Reading a minibinder's interface with COA1

The starting design is a 94-residue minibinder whose three helices lie against a largely hydrophobic helical stretch of COA1 from Bugula neritina.

Target sequence: MYQSFKKLIAANAVWKFCAAGALVPLSAALYNEKVQVDLKKQPYYMDSMKLISGYPVLEEYLGKSYSIKRISRGASSNTRIGKEFASLDIPVQGPKDRGVIHIQASRHLNGWVVDQMDIKLRNAQKEWTFYRNQKLGDE

Starting binder sequence: SREEAREELFRLYEELAELLDEEEESGEEIDEETIDKLTELMSNLEDSMQRFAAAIEEDAEDGDDDDEDQESRLDMSLVYLRLGIRTSRAEARQ

Computed backbone of the complex, before any changes:
């Protein structure tokens, strides 16, 4: 019937508007999650995780079985991703303390290289560089 | 886990997007069976979004602007989704 058709059209318009309105911010949220996943696949992130795992002093300060958290991407972080340079702030938390690992990497002809890794502890209020790539080979 | 919640959410997102695309291509009237399917899908999506939001809070760092932005995006999406579910249910009951 004509009235049933008009009712279905009106309902179609309303739910389509609502669905589109829901999907837009949801797609932005899912994209933001994908950015985290993609960053964790980068050579400089994977190399950094290997370097962190080989540095036992972190466990002494943070405690056994400390956690490496999501990459901090907020405006207050020092995370910056570019074509030739990347810096990452990675929160870490353990039973004894928590802190932030700051990673710096640069892109060279042969790929990405981790240049420096720093740790800043919250409770101990200590900060130091625990990895630095030597650049003297540029001579 | 947050990753599991994200994957479920993405699957439901794709399913809804696909259904909307099919309805646009057909140009036909939406029957009650399709409205019921849509309502169920949106309800499942709402449940998945709530689980993902809970996973974000469990995983959140104090003062992390990125997680605050994510919560805002989900809140905005839920407003529209709940209205869509309510509208769809009202249509099915008439």
């Amino acid at each position: 019937m004509y009235q049933s058709f008009k009712k279905l059209i009106a309902a179609n318009a309303v739910w389509k508007f609502c669905a589109a309105g829901a999907l837009v911010p949801l797609s932005a949220a899912l994209y933001n999650e994908k950015v985290q996943v993609d960053l964790k696949k980068q050579p400089y992130y994977m190399d950094s995780m290997k370097l962190i795992s080989g540095y036992p002093v972190l466990e002494e300060y943070l405690g056994k079985s400390y956690s490496i958290k999501r990459i901090s991407r907020g405006a207050s972080s020092n995370t910056r991703i570019g074509k030739e340079f990347a810096s990452l702030d990675i929160p870490v938390q353990g039973p004894k303390d928590r802190g932030v690992i700051h990673i710096q990497a640069s892109r060279h002809l042969n790929g990405w290289v981790v240049d420096q890794m720093d740790i800043k502890l919250r409770n101990a209020q200590k900060e130091w560089t625990f990895y630095r790539n030597q650049k003297l080979g540029d001579e | 886990s947050r990753e599991e919640a994200r994957e479920e959410l993405f699957r439901l997102y794709e399913e809804l997007a696909e259904l909307l695309d099919e309805e646009e291509e057909s140009g036909e009237e939406i029957d009650e069976e399709t409205i019921d399917k849509l309502t169920e899908l949106m309800s499942n999506l709402e449940d998945s979004m709530q689980r993902f939001a809970a996973a974000i809070e469990e995983d959140a760092e104090d003062g992390d602007d990125d997680d605050e932005d994510q919560e805002s995006r989900l809140d905005m999406s839920l407003v529209y989704l709940r209205l869509g579910i309510r509208t769809s249910r009202a249509e099915a009951r008439q």

Binder helices 1 and 2 cover target W15, A19, L23, L26 and L30. Helix 3 runs along target A22, P25 and A29, and its acidic beginning meets target R70 and R73. All structures and binding effects here are computed predictions, not measurements. Each candidate is made from, and compared with, the best design so far, called the parent.

1. Binder R73, in helix 3, rests on target P25, A28 and A29. Would the R73G variant bind better or worse than the parent? Prediction: far worse. No reliable bound pose emerges. Glycine leaves no side chain to cover this patch and may also loosen the helix.

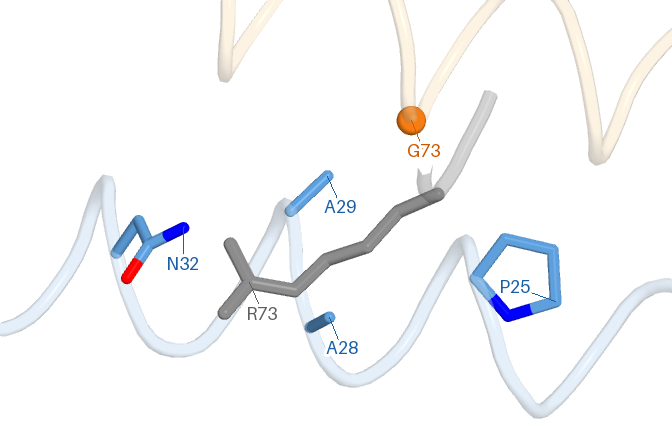
R73G beside target P25, A28, A29 and N32, with the old side chain gray, the new residue orange and the target blue. Here and below, any dashes link polar atoms that lie close in one sampled model; the text counts only contacts that most of the models share.

2. Binder D66, in helix 3, hydrogen-bonds to target N32 and pairs with target R70 and R73. Binder R73 covers the P25 patch, and E91 grazes target L8 and A11. Do D66E, R73N and E91M together help or hurt? Prediction: neither. E66 keeps its salt bridges but hydrogen-bonds to target Q36 instead, N73 still touches P25, and M91 reaches target W15. Arginine seems dispensable at 73, at least in this company.

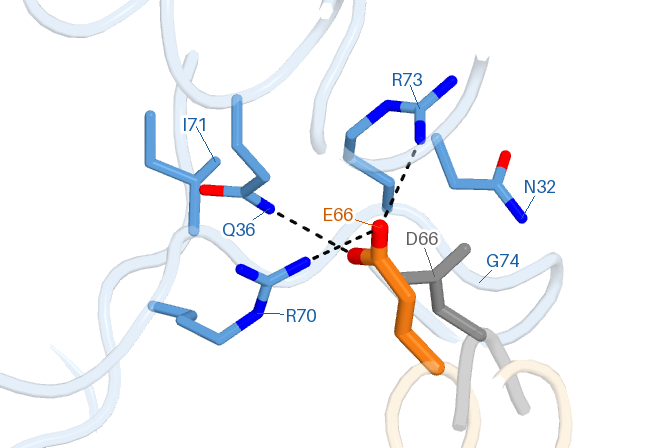
D66E with target N32, Q36, R70, I71, R73 and G74.

3. Binder E23, in helix 1, grazes target K16. In helix 3, T87 touches target V14 and S88 has no steady partner. Does combining E23V, T87A and S88L damage the interface? Prediction: no, it likely benefits binding. All three new side chains meet target W15, plausibly giving its broad ring a nonpolar enclosure, though none can be credited alone. This becomes the parent.

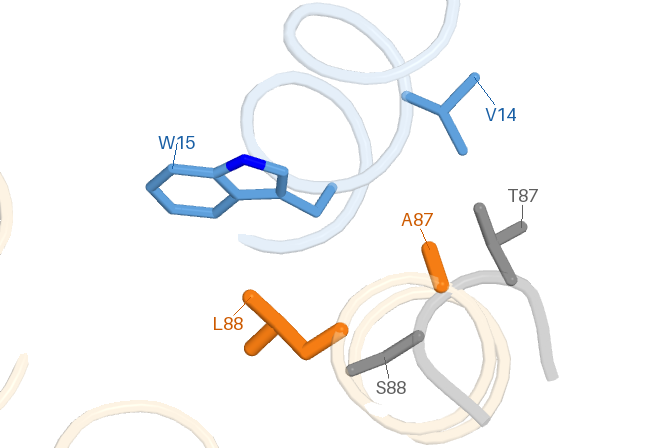
T87A and S88L with target V14 and W15.

4. Binder Q70, in helix 3, lies against target A29 and N32, hydrogen-bonding to the A29 backbone and to E33. How is binding affected by Q70N? Prediction: negatively. Asparagine bonds to N32 and E33 but loses the backbone bond, probably because its amide has less reach.

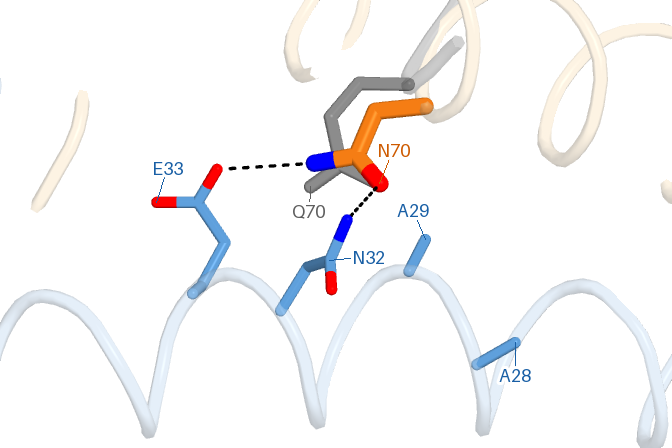
Q70N with target A28, A29, N32 and E33.

5. Binder R2, in helix 1, forms a salt bridge with target E33 but also presses against the positive target R70. Might the R2H variant bind more poorly? Prediction: no, it should bind better. H2 has no steady contact, while binder E58 and D59 gain backbone hydrogen bonds with target K69 and R70. Relieving the repulsion may outweigh losing the salt bridge. R2H joins the parent.

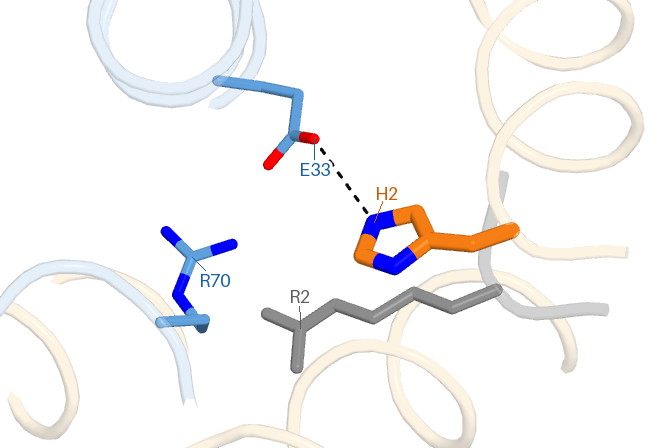
R2H with target E33 and R70.

6. Binder M42, in helix 2, touches target A19, Q70 bonds to the target A29 backbone, and E91 skims target A11. What would you expect from M42F, Q70N and E91M together? Prediction: weaker binding. F42 stays on A19 and M91 meets target A11, N12 and W15, but N70 again lacks the backbone bond. Given candidate 4, Q70N is the likeliest cause.

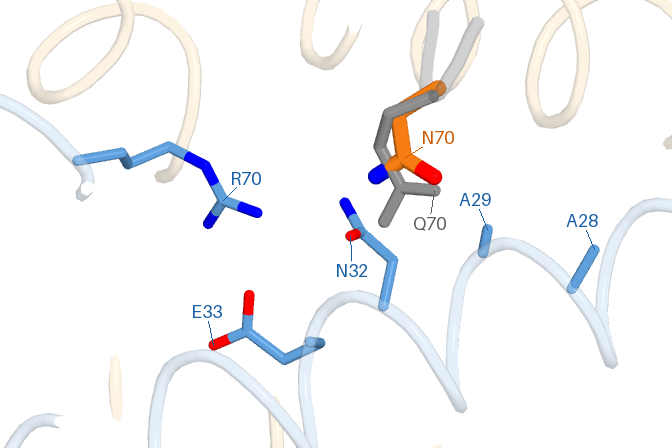
Q70N with target A28, A29, N32, E33 and R70.

7. Binder Y80, in helix 3, spreads over target F17, C18, G21 and A22. Would the Y80N variant bind better or worse than the parent? Prediction: far worse. The complex has no dependable pose. Tiny G21 and A22 leave a shallow surface that an aromatic ring can cover and a short polar side chain probably cannot.

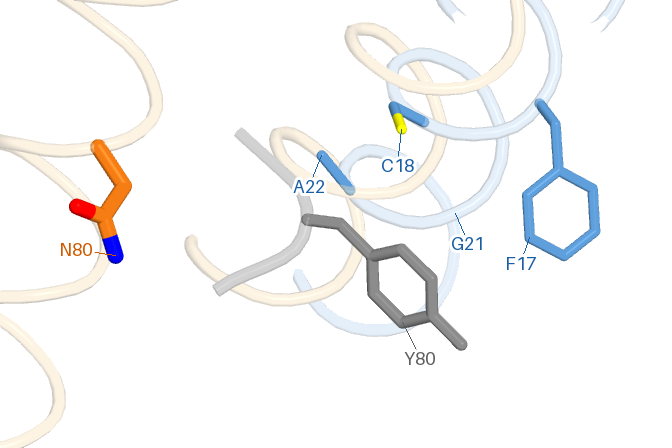
Y80N, laid onto the parent's pose, with target F17, C18, G21 and A22.

8. Binder M42 touches target A19, D66 engages target N32 and R73, and M76, in helix 3, touches target P25. Does the combination of M42F, D66E and M76T help or hurt? Prediction: neither. Each new residue keeps its predecessor's partners, suggesting some freedom of shape at these positions.

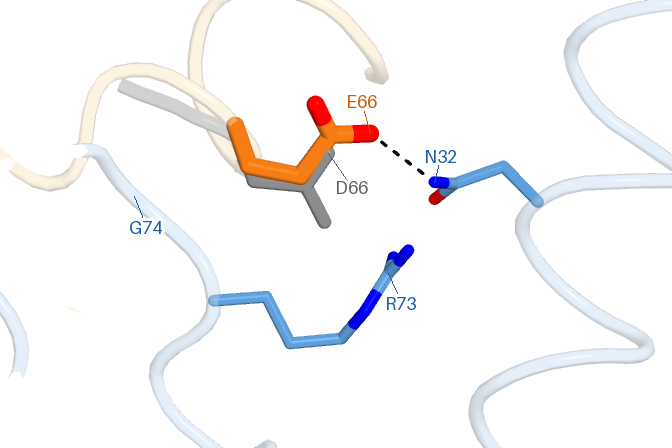
D66E with target N32, R73 and G74.

9. Binder D66 hydrogen-bonds to target N32 and forms a salt bridge with target R73. Does D66E alone damage the interface? Prediction: no, binding likely holds. Glutamate preserves both interactions, so the flexible target arginine apparently accommodates either acid.

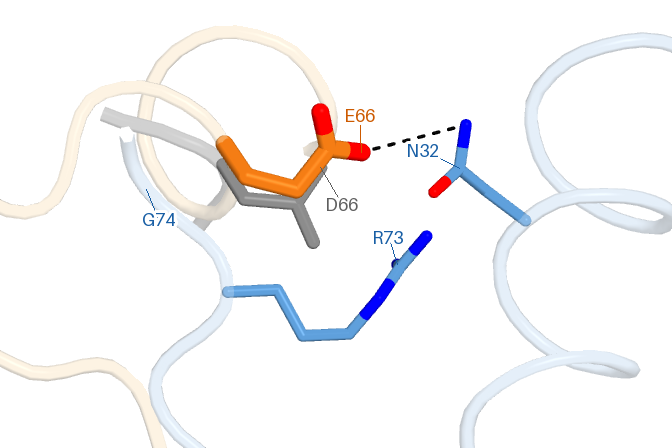
The single replacement D66E with target N32, R73 and G74.

10. Binder S77, in helix 3, hydrogen-bonds to the target A22 backbone and sits against A22, P25 and L26. How is binding affected by S77G? Prediction: hardly at all. Glycine loses the bond and only brushes A22 and P25. The serine hydroxyl seems to add little, so backbone hydrogen bonds need not all be equally valuable.

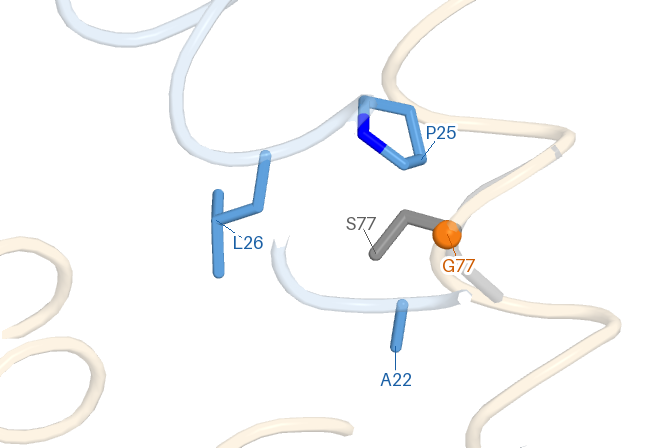
S77G with target A22, P25 and L26.

11. Binder E61, in the loop before helix 3, touches target P91. Might the E61L variant bind more poorly? Prediction: yes, poorer binding is expected. Leucine touches target K69, P91 and Q93, but binder D64 loses its bond to the target G74 backbone, and D66 its bond to target N32. A greasy residue in these polar, basic surroundings may shift the acidic loop.

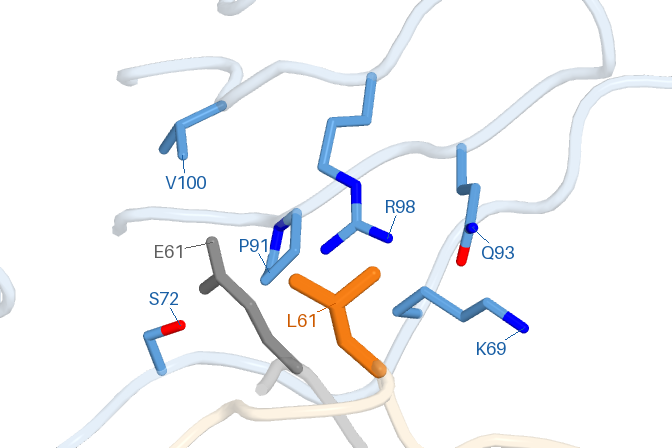
E61L with target K69, S72, P91, Q93, R98 and V100.

12. Binder E91, near the end of helix 3, only skims target A11. What would you expect from E91M alone? Prediction: roughly unchanged binding. Methionine settles against target L8, A11, N12 and W15. The added contact brings no clear benefit, perhaps because it lies at the rim and W15 is already covered.

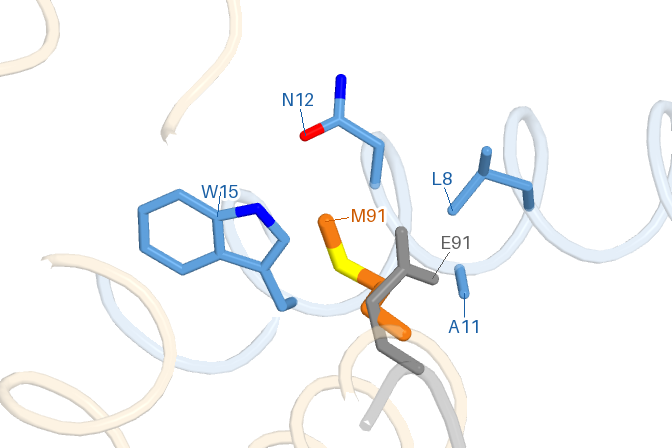
E91M with target L8, A11, N12 and W15.

13. Binder M76 leans on target P25. Would the M76L variant bind better or worse than the parent? Prediction: about the same. Leucine, similarly sized and nonpolar, makes the same contact with the proline ring.

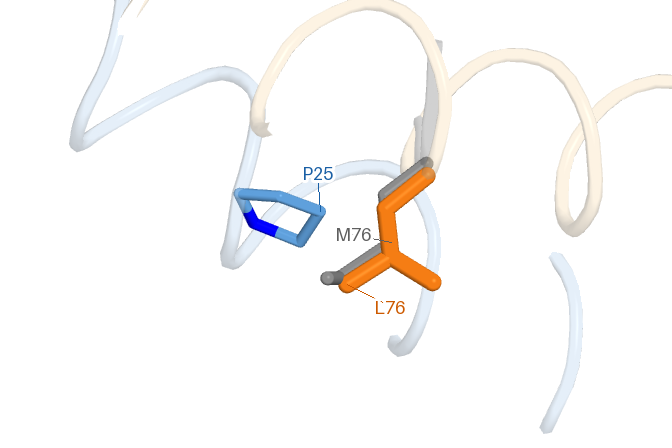
M76L with target P25.

14. Binder M76, the neighbor of target P25, now becomes a smaller, polar residue. Does M76T help or hurt? Prediction: neither. Threonine also reaches P25, suggesting that a modest contact is enough here.

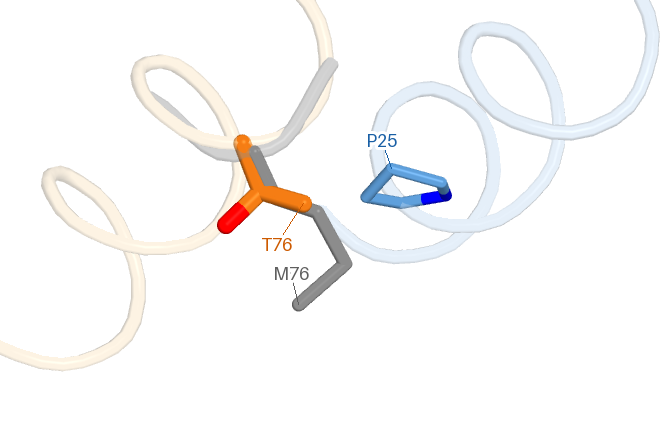
M76T with target P25.

15. Binder L45, in helix 2, sits against target L26. Does L45W damage the interface? Prediction: yes, binding likely suffers greatly. Tryptophan touches target A22, L23 and L26, while binder L9 loses contact with target L30. The bulky ring probably crowds the center of the interface and displaces its neighbors.

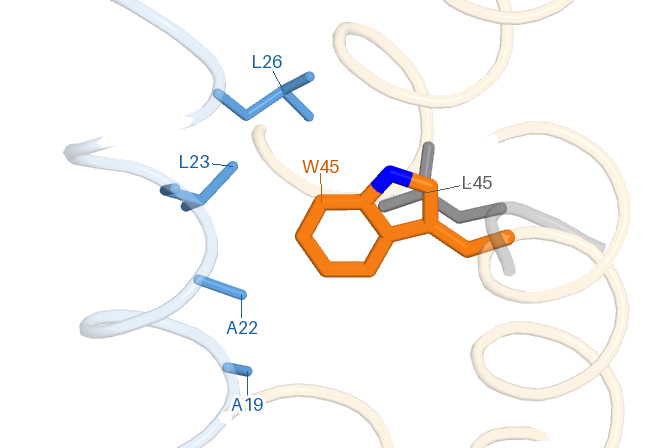
L45W with target A19, A22, L23 and L26.

16. Binder D67, early in helix 3, forms a salt bridge with target R70. How is binding affected by D67E? Prediction: it isn't, really. E67 has no steady partner, while binder D62 picks up target R98. The lost bridge may be minor, or offset by the new one.

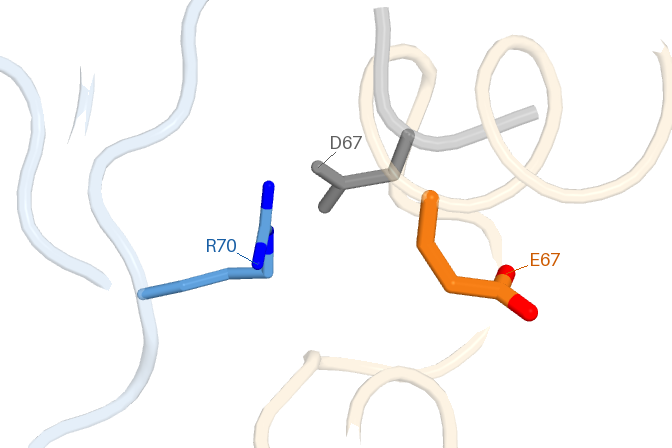
D67E with target R70.

The best design is candidate 5, which carries R2H, E23V, T87A and S88L. It is predicted to bind far better than the starting design, with a confidently modelled interface.

Final binder sequence: SHEEAREELFRLYEELAELLDEVEESGEEIDEETIDKLTELMSNLEDSMQRFAAAIEEDAEDGDDDDEDQESRLDMSLVYLRLGIRALRAEARQ

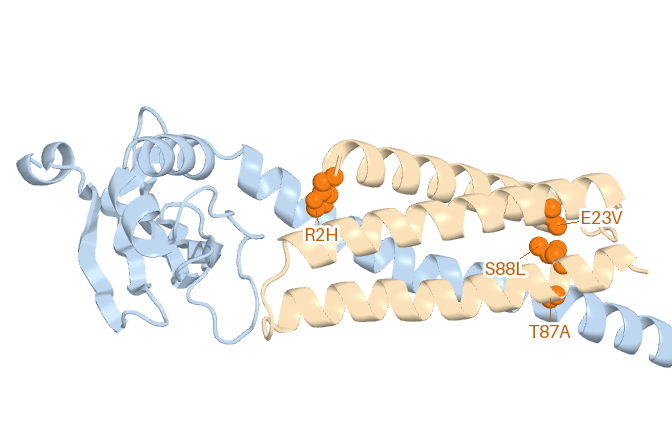
The final complex, with the target pale blue, the binder pale orange and side chains that differ from the start as orange spheres.

The predictions favor a close nonpolar fit along the target's helical stretch. That means V23, A87 and L88 as a group around target W15, leucine rather than tryptophan at 45 against target L26, and a broad ring such as Y80 over target G21 and A22. Binder L9, Y13, L16 and L20 line this surface too, but are untested. Position 73 appears to need a side chain on target P25, so glycine is best avoided there.

At the polar end, the predictions favor glutamine at 70 to reach the target A29 backbone, glutamate over leucine at 61, and histidine over arginine at 2, near target R70. Either acid serves at 66 and 67, and positions 76, 77 and 91 tolerate the replacements tried. Extra contact alone earns no predicted gain, and added bulk in the center is best avoided.